Designing a nanobody against a Rhizobium plasmid stabilization system protein

Target, the Rhizobium plasmid stabilization system protein (possibly one domain of it): MRYTVRLSVAARDDVDALLNYLVPRAGEVAAQNYIDRLQTFLEGFQNFPKRGTVRGEIRDGLRIVGFERSLSIAFTVEGETVYILRIMSGGQELRLDEE

Starting nanobody (VHH): QVQLQESGGGLVQPGGSLRLSCAASGFFFTLYTMSWVRQAPGEGREWVSSINNNGNRTYYADSVKGRFTIARDNVKNTLYLLMDSLKSDDTAVYYCARGGGSDLGFGSWGQGTQVTVSS

Predicted complex (target, then binder):
Amino acid sequence: MRYTVRLSVAARDDVDALLNYLVPRAGEVAAQNYIDRLQTFLEGFQNFPKRGTVRGEIRDGLRIVGFERSLSIAFTVEGETVYILRIMSGGQELRLDEE
Amino acid sequence: QVQLQESGGGLVQPGGSLRLSCAASGFFFTLYTMSWVRQAPGEGREWVSSINNNGNRTYYADSVKGRFTIARDNVKNTLYLLMDSLKSDDTAVYYCARGGGSDLGFGSWGQGTQVTVSS
């Protein structure tokens, strides 16, 4: 059983902001390595999607999982698809103003 | 596994145009900056252009600015390079690469497509 993983427009914007933060601080190579680790982490959803903490009080079906104690990944599992809604740095308040 | 497949190369006359494509699969395309890199016969690799994950920031080597346009389609997971005003110095194998920017340390790239500019 294999799930499709899709990033929302907001999650892609979160990645752009993360890269804009990381590249000046750590350089292109380190930023790429970090993204490669994030890629590997997101691949795990394809086989084991129901991770993290259920936060249904915020939104039905919402789950939040941490990545390397630096990011919070907000997502839902709908049918055979995992929708990555946000990829947020620590301390950010979750906003789900989605398309 | 990461797959990058370039196409669209060919033989053109100076001043001509080509559009290169790169079909990407096996990874989440929208996580990554994507780049074009070229290698002429007997030369090292040369970075050509990069585009950020959203497609709204583009970067070009000085040798191609104003002549080449990089683009991506995040629905079709495809990277493009539109090459105009081609010169003999543009003759090379062109590779699609995951990651990069102006750095030449890339983790994954495709098999390449040949572009030949001759009169």

The site is mostly helical. The target offers a hydrophobic patch (V5 and L7 on a strand, plus V15, I35 and L42) alongside polar residues such as R12, Q39 and the acidic D13, D16 and D36. The nanobody meets the patch with CDR1, the R12 to D16 stretch with CDR2, and D36 with R98 of CDR3. Numbering is sequential along each chain and follows no antibody scheme. All structures and outcomes here are computed, and none is measured.

1. The first mutant changes F to S at position 27 (CDR1) and N to Y at position 54 (CDR2). F27 only grazes target Q39, while N54 hydrogen-bonds to target D13. The pair sharply weakens predicted affinity. No reliable pose emerges, and neither substitution can be blamed alone.

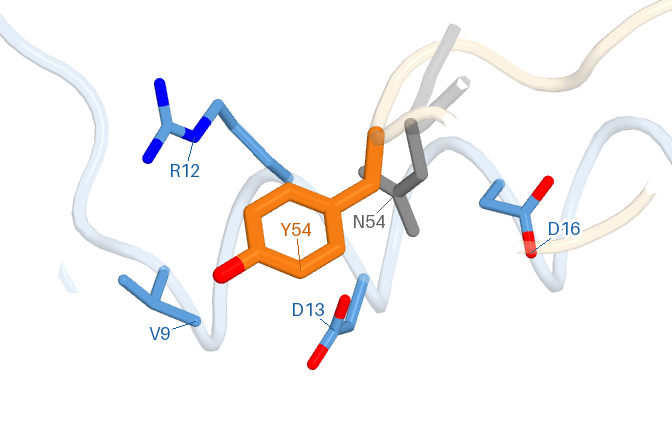
N to Y at position 54, with the old side chain gray, the new one orange, and target V9, R12, D13 and D16 blue. Each close-up shows one of several predicted models, with close polar atoms joined by dashes; the discussion ignores those that don't recur across predictions.

2. Next is T to D at position 30 in CDR1, where threonine rests against target R12. When this goes into the starting design, modelled binding is weakened. D30 keeps the contact and even adds a salt bridge to R12, so the contacts don't explain the loss. One possibility is that a charge is costly so near target L7.

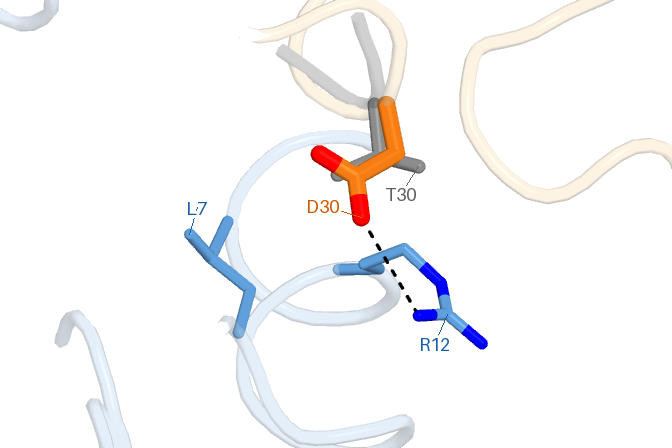
T to D at position 30, beside target L7 and R12.

3. This mutant combines F to Y at position 28 (CDR1) with R to K at position 57 (CDR2). F28 lies against target V5, Q39, L42 and E43, with a backbone hydrogen bond to Q39, and R57 just brushes target N20. Predicted engagement is greatly reduced relative to the start. The complex can't be placed with confidence. A hydroxyl may suit the partly hydrophobic seat of F28 poorly, though that substitution isn't isolated.

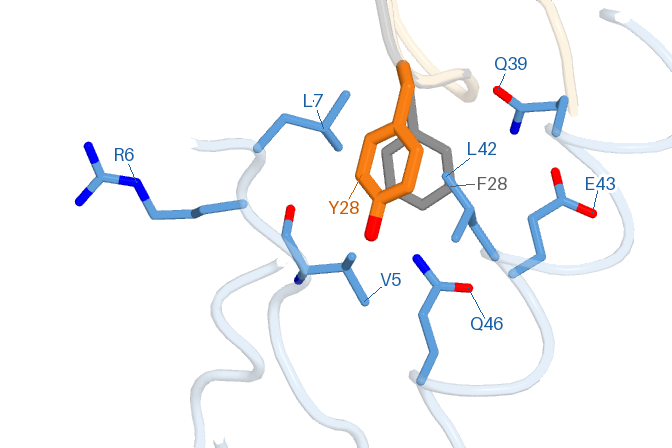
F to Y at position 28, laid onto the earlier pose among target V5, Q39, L42 and E43.

4. L to H at position 31 replaces a CDR1 leucine nestled among target L7, V15, Q39 and L42. It weakens computed binding severely, leaving no dependable pose. A polar, rigid imidazole is probably a poor match for this largely aliphatic pocket.

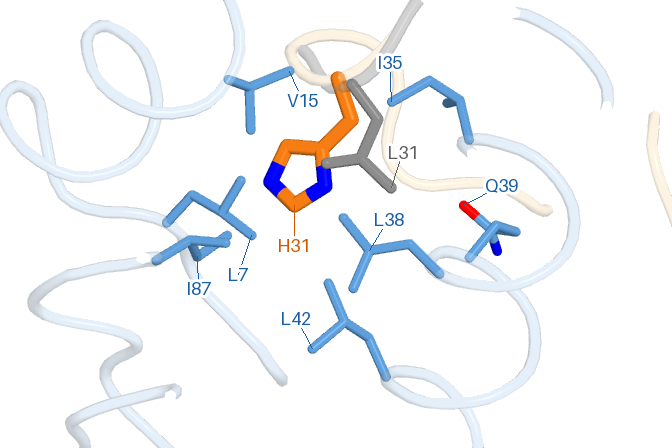
L to H at position 31, laid onto the earlier pose among target L7, V15, Q39 and L42.

5. Here N to R at position 54 comes with G to Y at position 99 (CDR3). N54 hydrogen-bonds to target D13, and G99 hardly reaches target Q32. The combination is predicted to be very unfavorable for binding, and gives no trustworthy structure. Either larger side chain could be crowding the interface.

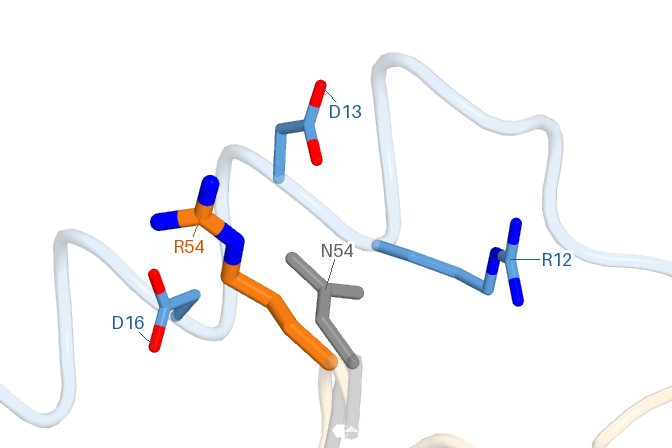
N to R at position 54, laid onto the earlier pose near target R12, D13 and D16.

6. Now take T to V at position 30 with G to L at position 100 (CDR3). T30 touches target R12, and G100 skims target E28 and Q32. This mutant is predicted to be affinity-enhancing, and becomes the best design so far. V30 keeps R12 and also reaches target L7, while L100 settles against E28. Trading a hydroxyl for a methyl plausibly suits the edge of the hydrophobic patch, consistent with the aspartate result, but the credit can't be divided between the substitutions.

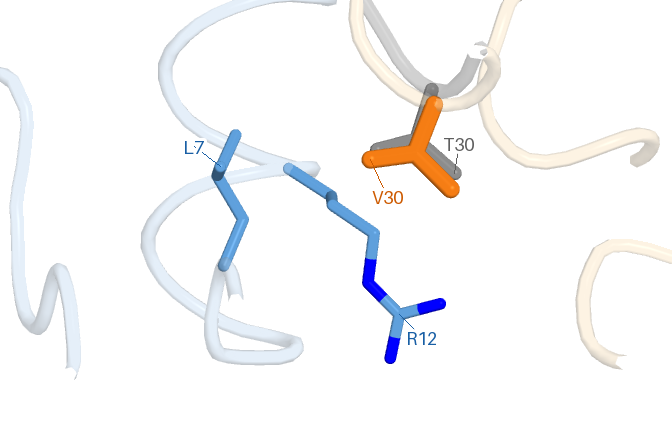
T to V at position 30, beside target L7 and R12.

7. On that background comes L to F at position 31, where leucine now contacts target V15, Q39 and L42. The substitution greatly weakens predicted affinity, and no convincing pose is found. Since phenylalanine and histidine both fare badly, the pocket seems to need the size and shape of leucine, with hydrophobicity alone not enough.

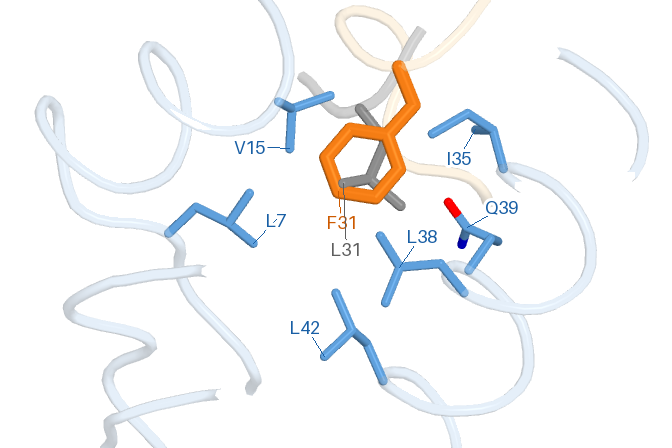
L to F at position 31, among target L7, V15, I35, L38, Q39 and L42.

8. L to K at position 100 replaces the leucine lying against target E28. With lysine there, modelled binding improves, and K100 is carried forward with V30. It leans on the same glutamate. A long, positively charged side chain probably complements that acidic neighbor better, although no salt bridge appears.

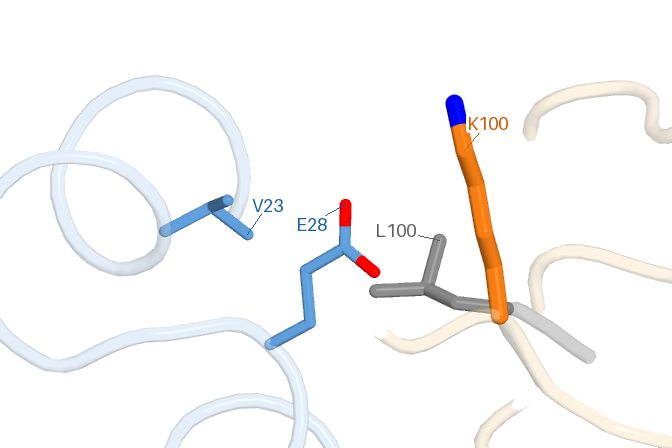
L to K at position 100, near target V23 and E28.

9. This mutant pairs R to K at position 57 with S to Y at position 102 (CDR3). R57 by now forms a salt bridge with target D16, and S102 has only a glancing contact with target E28. Expected engagement is comparable to the best design so far, so neither is kept. K57 preserves the bridge, and Y102 rests on E28 without evident net benefit. The apparent tolerance of lysine here points toward position 28 as the trouble in mutant 3.

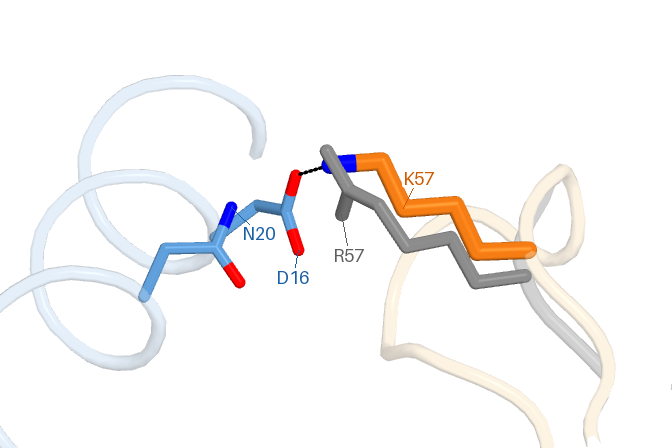
R to K at position 57, near target D16 and N20.

10. Two CDR2 substitutions come together: N to S at position 52 and R to G at position 57. Both old residues engage target D16, N52 by a hydrogen bond and R57 by a salt bridge. The pair strengthens predicted binding, and both join the best design so far. S52 scarcely reaches D16 and G57 has no persistent contact, but their neighbors gain. N53 now meets target V15 and hydrogen-bonds to the D16 backbone, and N54 presses against D16. The smaller residues may let the loop sit closer, though their separate effects are unknown.

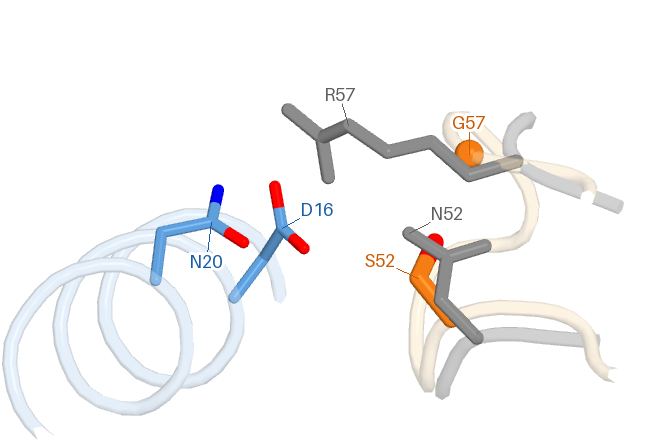
R to G at position 57 and N to S at position 52, near target D16 and N20.

11. Y to D at position 32 replaces a CDR1 tyrosine that lies across target Q32, I35 and Q39 and hydrogen-bonds to target D36. It is computed to be strongly unfavorable for binding, with no reliable pose. Aspartate probably gives up the ring's packing and puts a negative charge beside D36.

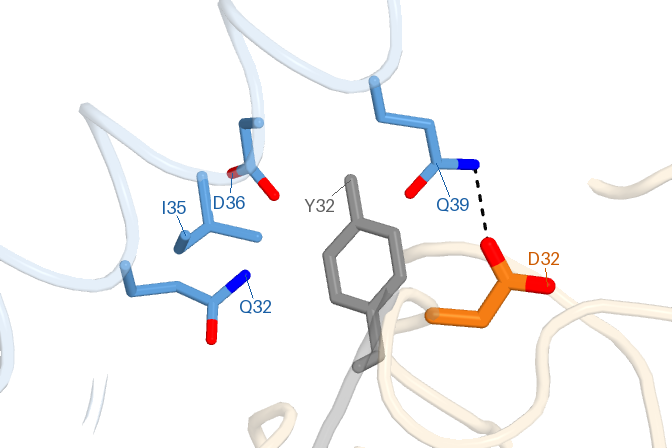
Y to D at position 32, facing target Q32, I35, D36 and Q39.

12. Next, Y to Q at position 32 is combined with D to M at position 103 (CDR3). Y32 has the contacts just described, while D103 has no lasting ones. The mutant is predicted to be strongly affinity-lowering, and its placement is uncertain. Glutamine is neutral and can hydrogen-bond, so the missing ring is a likely cause, though M103 may contribute.

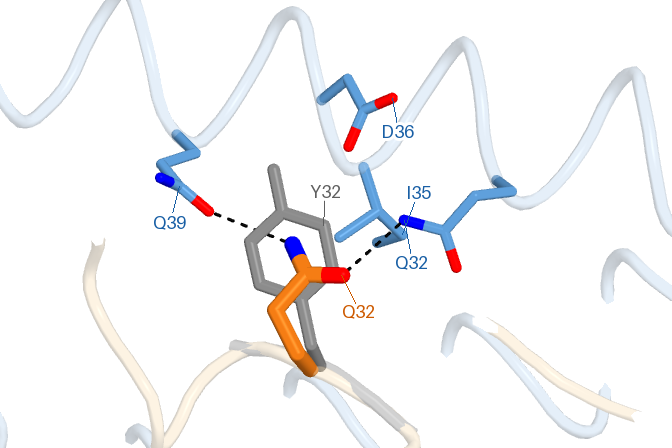
Y to Q at position 32, facing target Q32, I35, D36 and Q39.

13. N to H at position 53 alters a CDR2 residue that hydrogen-bonds to the backbone of target R12 and D16 and sits against V15 and D16. Predicted affinity falls steeply, and no credible pose remains. Bonds to a helix backbone demand precise geometry, which the bulkier ring probably can't reproduce.

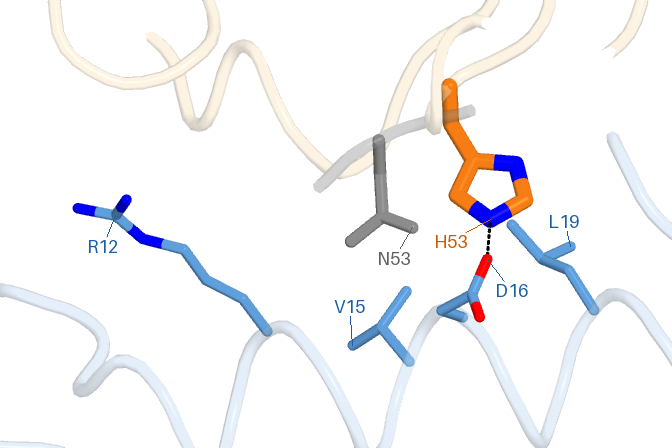
N to H at position 53, beside target R12, V15, D16 and L19.

14. N to S at position 54 shortens a side chain that touches target R12 and D16 and hydrogen-bonds to D13. When it is introduced into the best design so far, modelled binding is weakened. S54 stays against D16 and hydrogen-bonds to it, but loses R12 and D13. Serine seems too short to span the same stretch of helix.

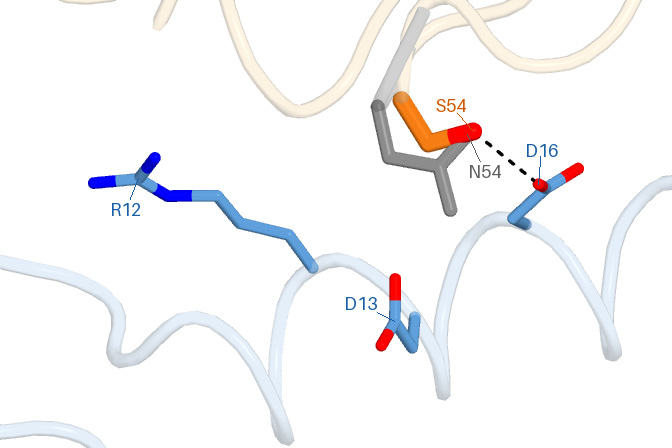
N to S at position 54, beside target R12, D13 and D16.

15. N to D at position 54 turns the amide that bonds to target D13 into a carboxylate of similar shape. Computed engagement is far below the best design so far, with no dependable structure. Repulsion from target D13 and D16, plus the loss of a hydrogen-bond donor, is the likely reason.

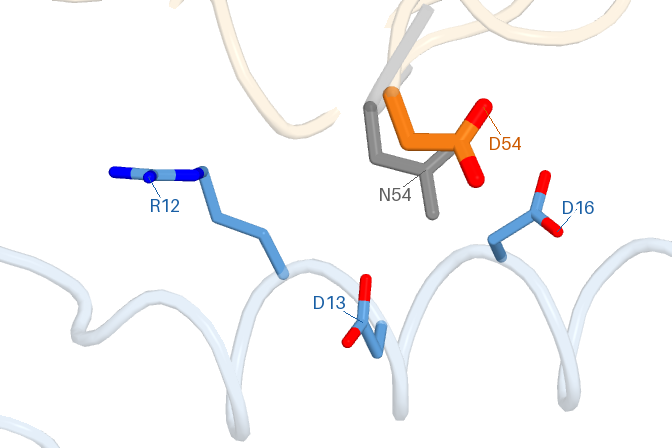
N to D at position 54, beside target R12, D13 and D16.

16. This mutant has F to T at position 27 and Y to V at position 32. F27 merely brushes target Q39, while Y32 covers target Q32, I35 and Q39 and bonds to D36. Together they weaken expected binding greatly, and the pose is unresolved. Valine lacks both ring and hydroxyl, which fits the other results at position 32, but a role for F27 in shaping the loop can't be excluded.

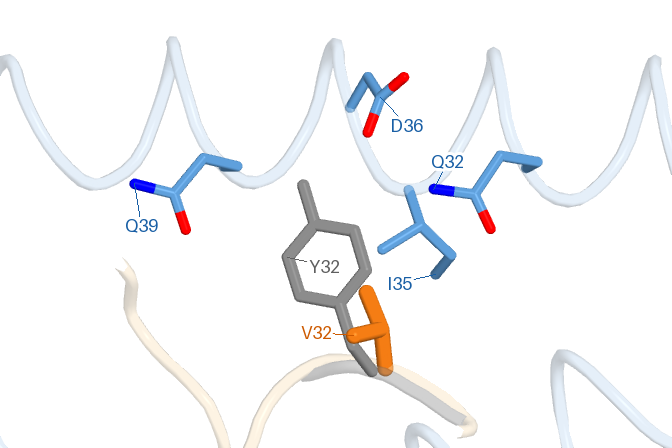
Y to V at position 32, laid onto the earlier pose facing target Q32, I35, D36 and Q39.

17. Here L to F at position 31 is paired with S to H at position 102. L31 contacts target V15, Q39 and L42, and S102 grazes target E28. The pair is predicted to be very unfavorable for binding. F31 keeps those contacts and adds target L7, I35 and L38, while H102 makes no stable contact. Elsewhere, binder F28 trades target E43 for L7, and V30 loses L7. Binder N53 gains target L19 but loses its bond to the R12 backbone, and N54 gains a bond to target D16. Given mutant 7, the larger ring probably pushes its neighbors out of better positions, despite touching more of the target itself.

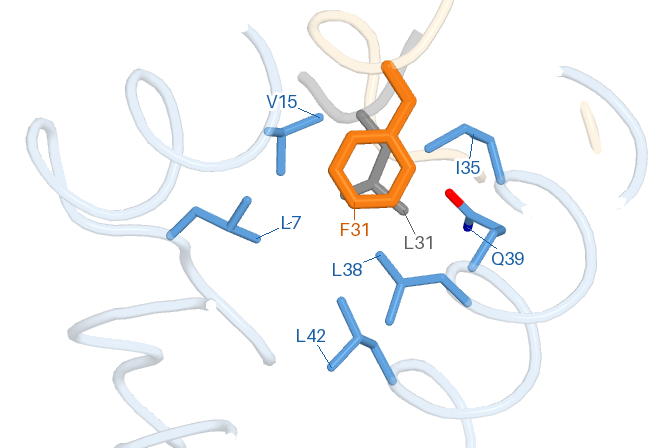
L to F at position 31, surrounded by target L7, V15, I35, L38, Q39 and L42.

The best design overall is mutant 10: QVQLQESGGGLVQPGGSLRLSCAASGFFFVLYTMSWVRQAPGEGREWVSSISNNGNGTYYADSVKGRFTIARDNVKNTLYLLMDSLKSDDTAVYYCARGKGSDLGFGSWGQGTQVTVSS

It carries T to V at position 30, N to S at position 52, R to G at position 57 and G to K at position 100. It is predicted to bind far better than the start, with a confidently modelled interface.

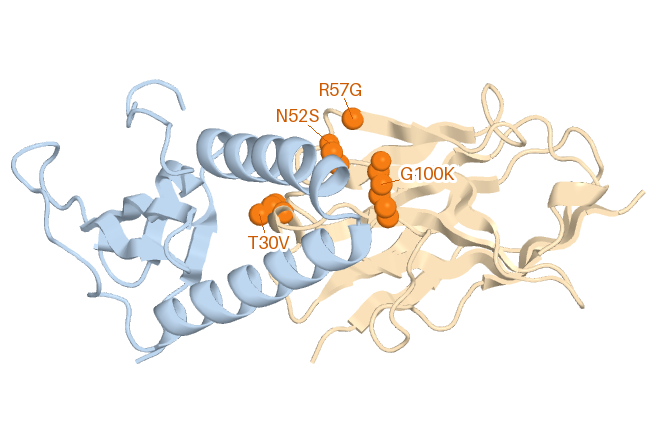
The whole final complex, with the target pale blue, the binder pale orange, and side chains that differ from the start as orange spheres.

For this target, the predictions favor a CDR1 that fits the hydrophobic patch closely: phenylalanine at 28, a small nonpolar residue such as valine at 30, leucine at 31 and tyrosine at 32. In CDR2 they favor asparagines at 53 and 54, bonding to the target's helix backbone and D13, flanked by small residues at 52 and 57. In CDR3 they favor lysine at 100 beside target E28, while R98, never varied, keeps its salt bridge to target D36.

They disfavor aspartate at binder positions 30, 32 and 54, rings at 31, histidine at 53, serine at 54, loss of the tyrosine at 32, and probably a hydroxyl at 28. An added salt bridge or broader contact is no guarantee of better predicted binding here, and how the whole loop sits appears to matter more.